# Mutating an antibody Fv against a Mesorhizobium KTSC domain protein

The Fv covers a largely helical face of its target, a KTSC domain-containing protein from an unclassified Mesorhizobium. Alanines and phenylalanines make up much of this surface, with charged residues among them and loops alongside.

Target sequence: MPSTAIRNTHYDPSTKILSVWFVPSGARYDYEEVEPETYAAFRAAFSKGQFFNEFVRDRYRFQLVEEGRPRATGF

Starting Fv: VH: QVQLVQSGAEVKKPGASVKVSCKASGYTFTNYLIHWVRQAPGQGLEWVGWIDDDPDLRFYAQKFRGRVTMTRDTSISTAYMELSRLRSDDTAVYYCARQDNGLEPVKVDEVPWGRGTLVTVSS VL: QAVLTQPPSVSGAPGQRVTISCTGSSSNNGRLMFVHWYQQLPGTAPKLLIYENSNRPSGVPDRFSGSKSGTSASLAITGLQAEDEADYYCQSSYIKPTLYVFGGGTQLTVL

Here is the predicted structure of the unmutated complex.
């Protein structure tokens, strides 16, 4: 069973936003209203992709905040 | 070769405090959770709490909130657990254990545990 | 409050199969997140035996296996050996109110 591949994560306890960067695209999603206790379980998971699929993916509102893209300096 | 070296046994009176240390070697101390787990004589394992360094978070089991404080000093790769207002039922071996940040895919070989620190609370 | 229930003891003869159950019974409807299993030999710190329901760390023989179904998990030990005589704990995590919880432990006796 394939797992979700996660490149990086960040959690801000003051906003309760869990940010997740996915492989291969590098897209970043911000998951909202994630309690610190849920983050703690996620942080301690041996497989963060499996934890995400079972306990995060369809459980939280989210926003796409950075689309995956090739490395580029377009501005 | 990750090792967690804990401070030595302590004997305390009721009402006192104890601070147990857990020194890590063989890895960078940051980016790991340190769990604290205790075991009273002849009893099972009981989670006390954990401390993380990024973000700086601490979570304690409900029965210990208000009495336990977990801290760390990354300059010497050491985590601490302080338990105050000790009572006789706090007599236990206190273990520290490391949980790594397993990004995909990560092979898990072992979760390092300290050898434990016996804290005896008696009058 | 989250509770993980294990039988207090199990026994088996050398070469046989034993199973140890771990059942969630909590305000979270007994639903378990990932289940881990630890072996504790007398006088030693616990050792990770199974992580995330069914995975074995390096060095753990394949005669140890784990499974999870809904509200319960099971550790199976086949080809039972004398050195398997130990205490076994399941461990899981809950979002509220308890972040981490151990089962009460199961003493395995090899007859």
């Amino acid at each position: 069973m394939p797992s979700t591949a996660i490149r990086n994560t960040h959690y801000d306890p003051s906003t309760k936003i869990l940010s997740v960067w996915f492989v291969p695209s590098g897209a970043r999603y911000d998951y909202e209203e994630v309690e610190p206790e849920t983050y703690a379980a996620f942080r301690a998971a041996f497989s963060k992709g499996q934890f995400f699929n079972e306990f995060v993916r369809d459980r939280y509102r989210f926003q796409l905040v950075e689309e995956g893209r090739p490395r580029a300096t377009g501005f | 070769q990750v090792q967690l070296v804990q401070s030595g046994a302590e004997v305390k009176k009721p009402g006192a405090s104890v601070k147990v240390s857990c020194k890590a070697s063989g890895y960078t101390f940051t980016n790991y959770l340190i769990h604290w787990v205790r075991q009273a004589p002849g009893q099972g394992l009981e989670w006390v709490g954990w401390i993380d360094d990024d973000p700086d978070l601490r979570f304690y089991a409900q029965k210990f909130r208000g009495r336990v404080t977990m801290t760390r000093d990354t300059s010497i790769s050491t985590a601490y657990m302080e338990l105050s207002r000790l009572r006789s039922d706090d007599t236990a071996v206190y273990y520290c254990a490391r949980q790594d940040n397993g990004l995909e895919p990560v092979k898990v070989d072992e979760v390092p545990w300290g050898r434990g620190t016996l804290v005896t609370v008696s009058s | 409050q989250a509770v993980l229930t294990q039988p207090p003891s199990v026994s088996g003869a050398p070469g046989q199969r034993v199973t140890i159950s771990c059942t969630g019974s909590s305000s979270n409807n007994g639903r378990l997140m990932f289940v881990h299993w630890y072996q504790q030999l007398p006088g030693t710190a616990p050792k990770l035996l199974i992580y995330e329901n069914s995975n074995r760390p390096s060095g753990v023989p394949d005669r140890f296996s784990g499974s999870k179904s809904g509200t319960s998990a099971s550790l199976a030990i086949t080809g039972l050996q004398a050195e398997d005589e130990a205490d076994y704990y399941c461990q899981s995590s809950y979002i509220k109110p308890t972040l981490y919880v151990f089962g009460g432990g199961t003493q395995l006796t090899v007859l």

The structures and binding outcomes here all come from model predictions, so experiments might tell a different story. Numbering runs sequentially along each chain, not by an antibody scheme, and binder residues are marked heavy or light. Each design is compared with the parent, meaning the best design up to that point.

## 1. Light Y51->F

Light Y51 is a framework residue lying against target F46. Removing its hydroxyl leaves predicted binding about the same. The phenylalanine still meets target F46, which suggests that the ring supplies this contact and the hydroxyl adds little. The starting Fv remains the parent.

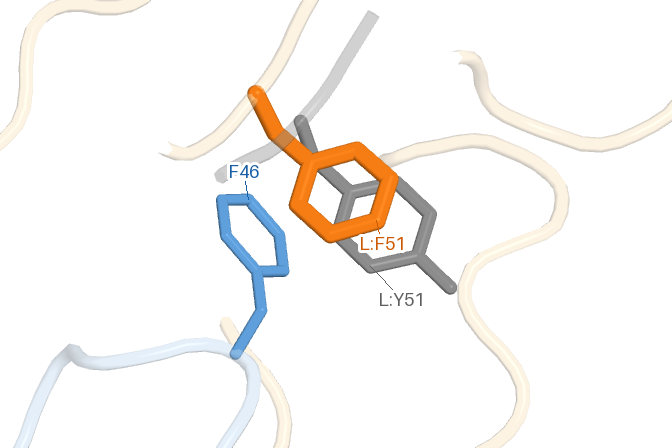
Light Y51->F beside target F46, with the old side chain in gray, the new one in orange and the target in blue. Here and below, any dashes link polar atoms that lie close in one sampled model; a bond that most other predictions lack is treated as absent in the text.

## 2. Light M33->L

In CDR-L1, light M33 rests against target F51 and F55. The leucine design comes out level in the prediction and is not kept. It holds only target F55, while heavy Q99, N101 and E104 gain hydrogen bonds elsewhere. Either those compensate or reaching target F51 from here is worth little.

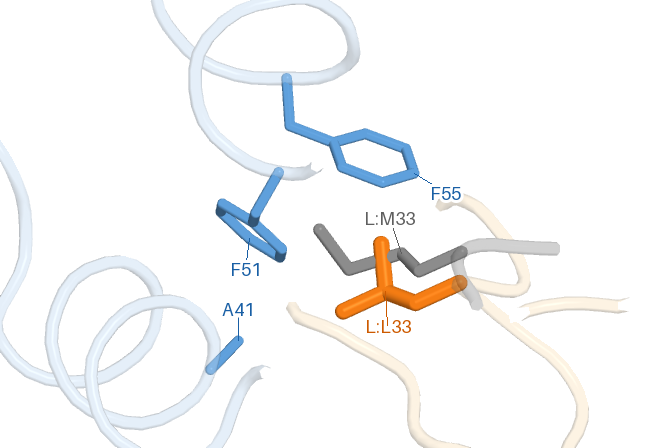
Light M33->L with target A41, F51 and F55.

## 3. Light M33->N

The same methionine, with its contacts to target F51 and F55, now gives way to a small polar amide. Predicted binding hardly moves, and the parent stays. Asparagine touches target F55, and light I95 picks up target F51. Taken with the leucine result, this suggests the position does not need a long hydrophobic side chain.

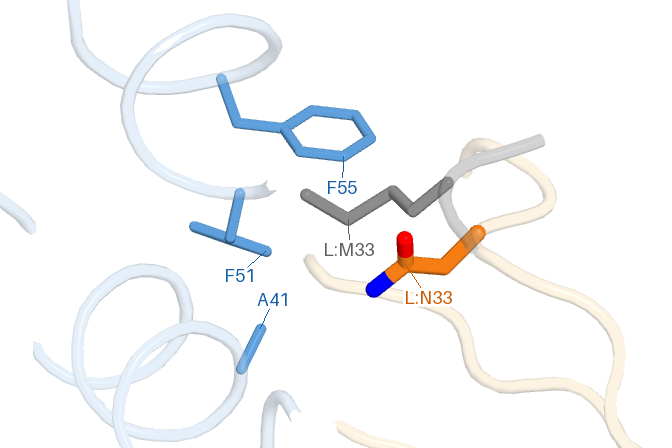
Light M33->N among target A41, F51 and F55.

## 4. Light E52->Y

Light E52, in CDR-L2, sits against target F46 and S47 and hydrogen bonds to the backbone of both. With tyrosine, the Fv is a poorer predicted binder, so glutamate stays. The modelled complex is too uncertain to read new contacts from. A carboxylate is well suited to accepting bonds from neighboring backbone NH groups, and a bulky phenol probably cannot copy that arrangement.

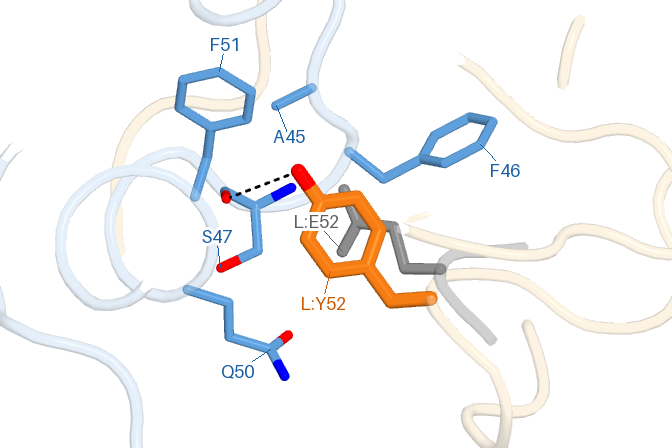
Light E52->Y with target A45, F46, S47, Q50 and F51.

## 5. Light L99->H

Light L99 in CDR-L3 has no consistent contact with the target in the parent. Histidine makes no real difference to the prediction and is not adopted. It finds no lasting partner either, which may explain the tolerance. Elsewhere, heavy CDR-H3 gains hydrogen bonds to the target backbone and heavy L57 loses target P13.

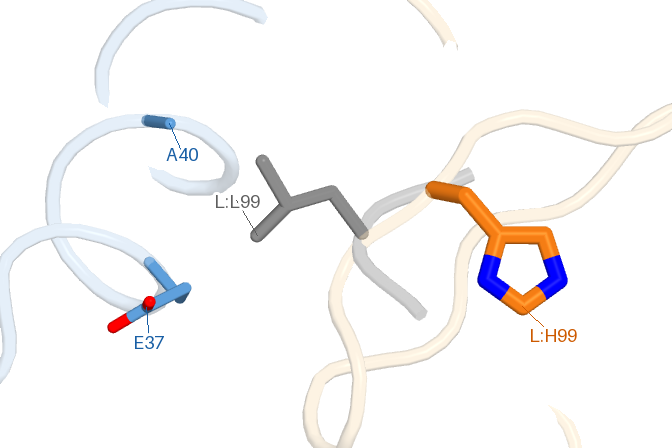
Light L99->H near target E37 and A40.

## 6. Heavy P55->F

Heavy P55, in CDR-H2, touches target Y11, P13 and Y39. The phenylalanine design roughly ties with the parent in the prediction, so proline remains. The new ring lies along target H10, Y11, D12 and P13 but leaves Y39, and the backbone of heavy Y32 bonds to target R43. This looks like an exchange of contacts with similar value.

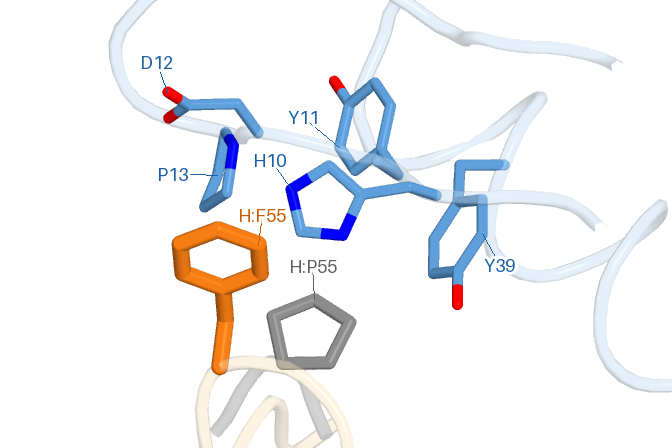
Heavy P55->F with target H10, Y11, D12, P13 and Y39.

## 7. Heavy Q99->W

Heavy Q99 in CDR-H3 touches target A44 and hydrogen bonds to its backbone. Tryptophan comes out neither ahead nor behind in the prediction, and the parent is unchanged. The indole leans on target F46 instead, so aromatic packing may make up for the lost bond. Light F34 also gains target E54, while heavy L57 loses target P13.

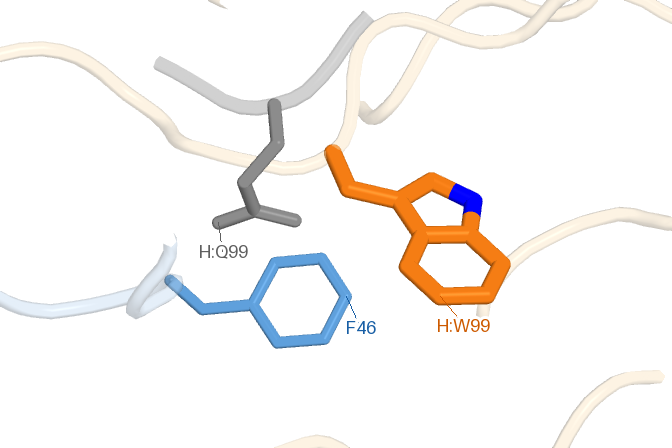
Heavy Q99->W beside target F46, with the old binder laid onto the new pose.

## 8. Light I95->L

From CDR-L3, light I95 only grazes target E37, T38 and Y60. The leucine version is about an equal predicted binder and is set aside. Moving the side chain's branch point brings it against target R59, but that contact apparently adds too little to matter.

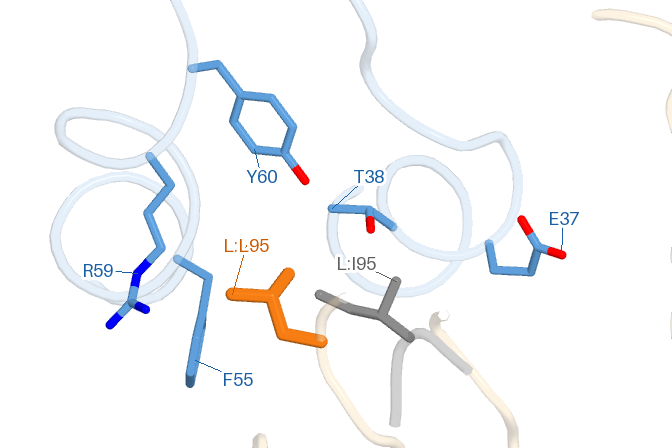
Light I95->L with target E37, T38, F55, R59 and Y60.

## 9. Light L99->N

Light L99, still without a regular target partner, becomes asparagine. The prediction is again essentially unchanged, and leucine stays. Like histidine, asparagine makes no stable contact, so side chain identity seems unimportant here in this parent. Heavy CDR-H3 gains hydrogen bonds to target A45 and K48, while heavy P55 and L57 lose target P13.

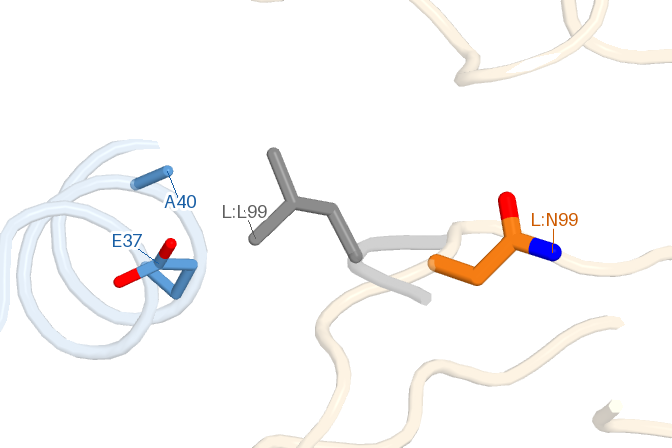
Light L99->N near target E37 and A40.

## 10. Heavy N31->Q

Heavy N31 in CDR-H1 just brushes target R43. Lengthening it by a methylene has no clear effect on predicted binding, and the mutation is dropped. Glutamine makes the same marginal contact, so the extra reach seems to offer the amide nothing new.

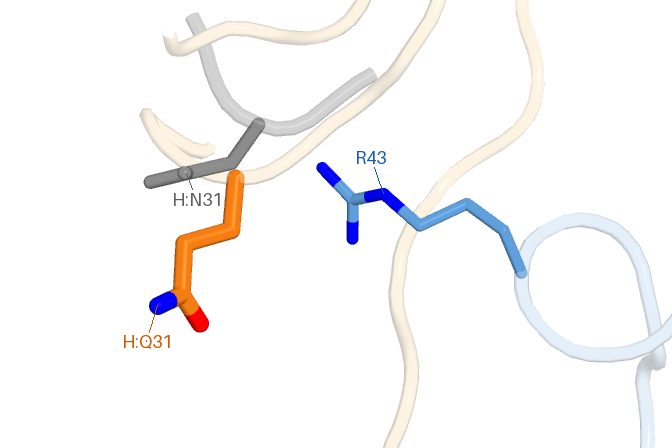
Heavy N31->Q beside target R43.

## 11. Heavy P105->D

Heavy P105 lies in CDR-H3 and makes no persistent contact with the target. The aspartate design comes out ahead in the prediction and becomes the parent.

The contacts do not explain why: aspartate has no steady partner at this stage either, and the only other change is that heavy P55 loses target P13. Removing proline may let the loop settle differently, or a negative charge may suit a loop that runs near target K48.

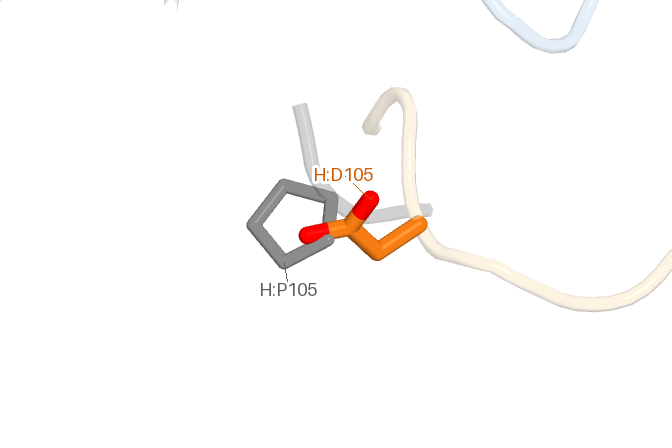
Heavy P105->D, with no target residue close enough to be drawn.

## 12. Heavy Q99->M

In the new parent, heavy Q99 bonds to the backbone of target A44 and touches both A44 and F46. Methionine gives a comparable predicted binder and is not carried forward. It only skims those residues, while new contacts form from heavy N31 to target R43, heavy D52 to target Y39 and heavy P55 to target Y11. As with tryptophan, the glutamine's hydrogen bond appears replaceable.

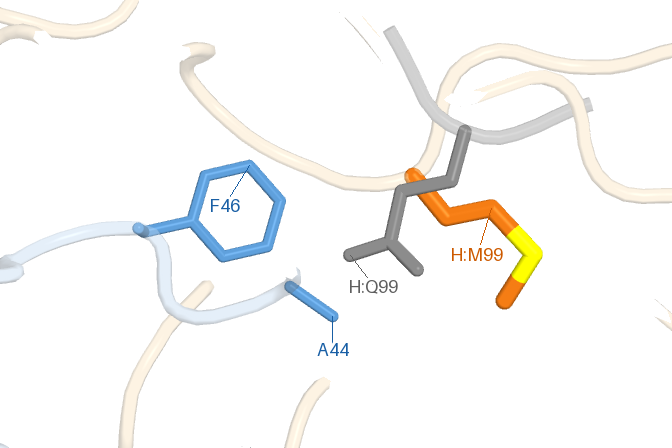
Heavy Q99->M with target A44 and F46.

## 13. Heavy V108->E

Heavy V108 in CDR-H3 is one of several side chains surrounding target F46. With glutamate, the design stays level in the prediction, so the parent keeps valine. The acid scarcely reaches target F46, heavy Q99 loses that ring, and heavy L33 leaves target R43 and A44. New bonds from the backbones of heavy D54 and N101 to target R43 may offset these losses.

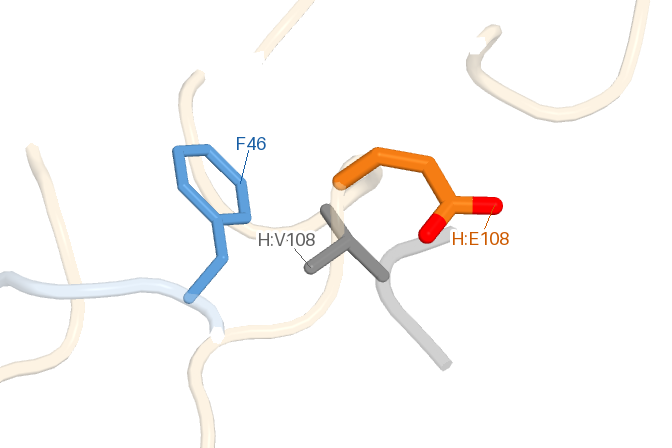
Heavy V108->E beside target F46.

## 14. Light F34->S

Light F34, in CDR-L1, nestles against target Q50, F51 and F55. Serine comes out behind in the prediction and is discarded. It makes no dependable target contact, and gains by light T98 at target E37 and light Y100 at target A44 do not make up the difference. The likely cost is the loss of a large nonpolar ring covering the target's aromatic patch.

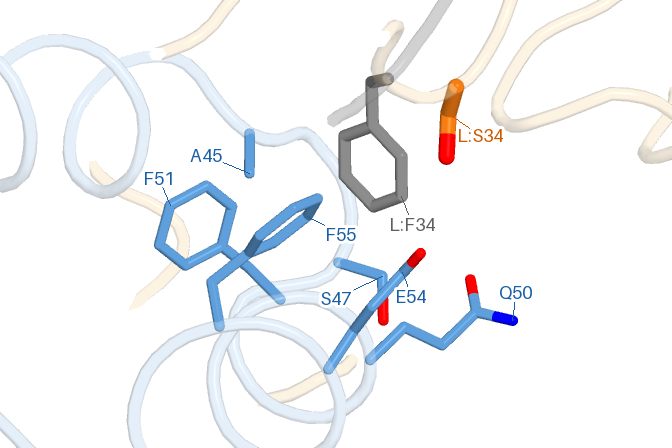
Light F34->S with target A45, S47, Q50, F51, E54 and F55.

## 15. Heavy E104->L

Heavy E104 in CDR-H3 lies against target S47 and hydrogen bonds to the backbone of target K48 and G49. The leucine design is a better predicted binder and takes over as parent, carrying heavy E104->L + P105->D.

Leucine itself only grazes target F46. The new packing is elsewhere: heavy N101 on target R43, heavy L103 on target N8 and light I95 on target R59. One possibility is that, with heavy D105 next door, a second acid is redundant and the loop sits more comfortably without it.

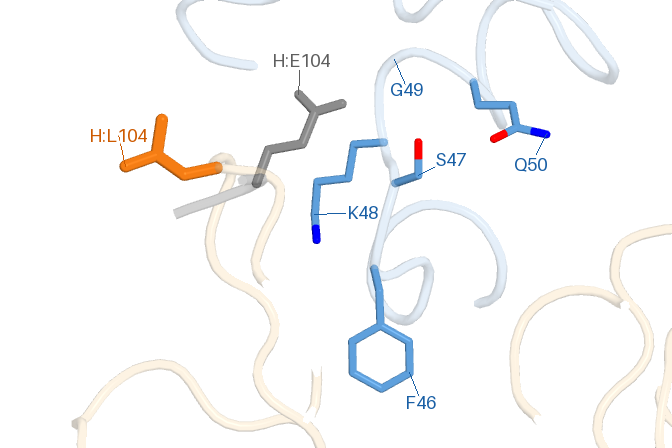
Heavy E104->L with target F46, S47, K48, G49 and Q50.

## 16. Light T98->N

In this parent, light T98 of CDR-L3 touches target E37 and T38 and hydrogen bonds to the latter. Asparagine makes for a poorer predicted binder, so threonine is retained.

The new side chain has no steady hold on the target. The salt bridge from heavy R65 to target E37 also goes, as do the contacts of heavy G102 with target K48 and light I95 with target F55, although light L99 and heavy D52 gain some packing. Threonine's short, branched shape may help seat the loop in a way the amide cannot.

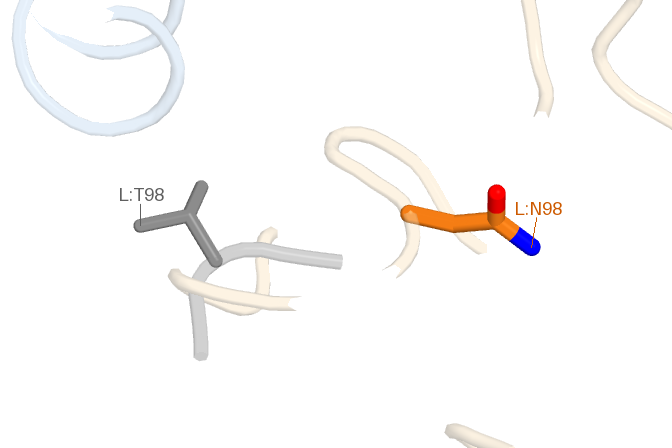
Light T98->N, with the old binder laid onto the new pose and no target residue near enough to draw.

## 17. Heavy G102->R

Heavy G102 in CDR-H3 hydrogen bonds through its backbone to target K48. Arginine puts the design ahead in the prediction and joins the parent.

It makes only glancing contact with target K48. Heavy D105 loses a bond it has by now formed with target S3, light I95 leaves target R59, and light T98 no longer packs against target T38. These contacts do not account for the gain. Replacing glycine might restrict the loop usefully, but that is conjecture.

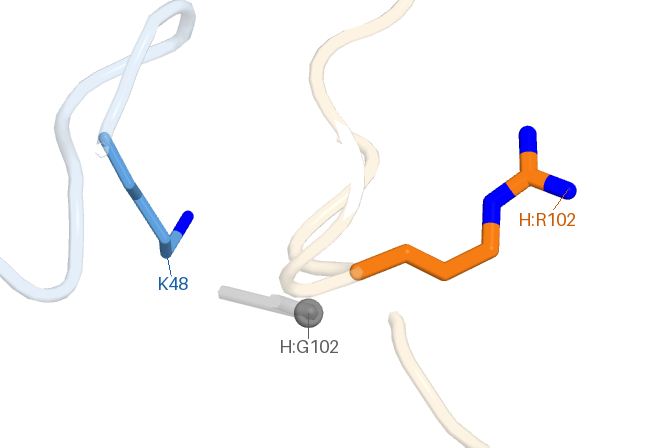
Heavy G102->R beside target K48.

## 18. Light P97->D

Light P97 in CDR-L3 is only just in touch with target E37. With aspartate, the Fv is a better predicted binder, and the mutation is kept.

The aspartate's own contact with target E37 is equally faint. However, neighboring light K96 now lies against target E35 and bonds to the backbone of target R59. Heavy D105 also regains target S3, while light F34 loses target A45. The benefit is probably indirect, with the proline replacement letting the loop present its lysine to the target.

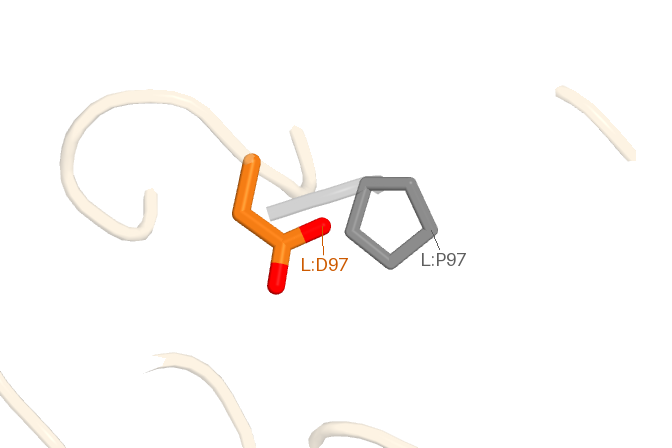
Light P97->D, with no target residue within drawing range.

## The resulting Fv

The best design overall is design 18, which combines heavy G102->R + heavy E104->L + heavy P105->D + light P97->D. It is a far better predicted binder than the starting Fv, and its interface is modelled with confidence.

Final Fv: VH: QVQLVQSGAEVKKPGASVKVSCKASGYTFTNYLIHWVRQAPGQGLEWVGWIDDDPDLRFYAQKFRGRVTMTRDTSISTAYMELSRLRSDDTAVYYCARQDNRLLDVKVDEVPWGRGTLVTVSS VL: QAVLTQPPSVSGAPGQRVTISCTGSSSNNGRLMFVHWYQQLPGTAPKLLIYENSNRPSGVPDRFSGSKSGTSASLAITGLQAEDEADYYCQSSYIKDTLYVFGGGTQLTVL

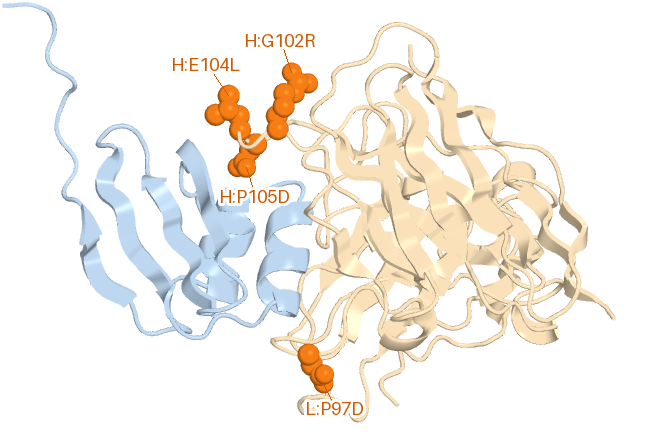
The whole final complex, with the target in pale blue, the binder in pale orange and the side chains that differ from the start as orange spheres.

## What this target wants from a binder

The predictions favor an aromatic ring at light 34 over target Q50, F51 and F55, and a carboxylate at light 52 against the backbone of target F46 and S47. They also prefer threonine at light 98, although its contacts do not persist in the final model. Serine, tyrosine and asparagine, respectively, are the replacements to avoid, and each is the only alternative tried at its position.

In the final model, target F46 is enclosed by heavy Q99, V108 and V111 and light H36, L48, Y51 and E52. Heavy W50, L57 and F59 cover the target helix around Y39 and A40, and heavy D52 forms a salt bridge with target R43. Most of these positions are untested. Heavy 55, 99 and 108 and light 33 and 51 tolerate the mutations tried, so touching the target does not make a side chain essential.

The predicted gains come from CDR-H3 and CDR-L3: aspartate in place of proline at heavy 105 and light 97, leucine at heavy 104 and arginine at heavy 102. None makes a firm target contact when introduced, although heavy D105 ends up hydrogen bonded to target S3, S47 and the K48 backbone. Overall, the predictions favor keeping the light chain's aromatic and acidic anchors while varying the loop residues that appear to position their neighbors.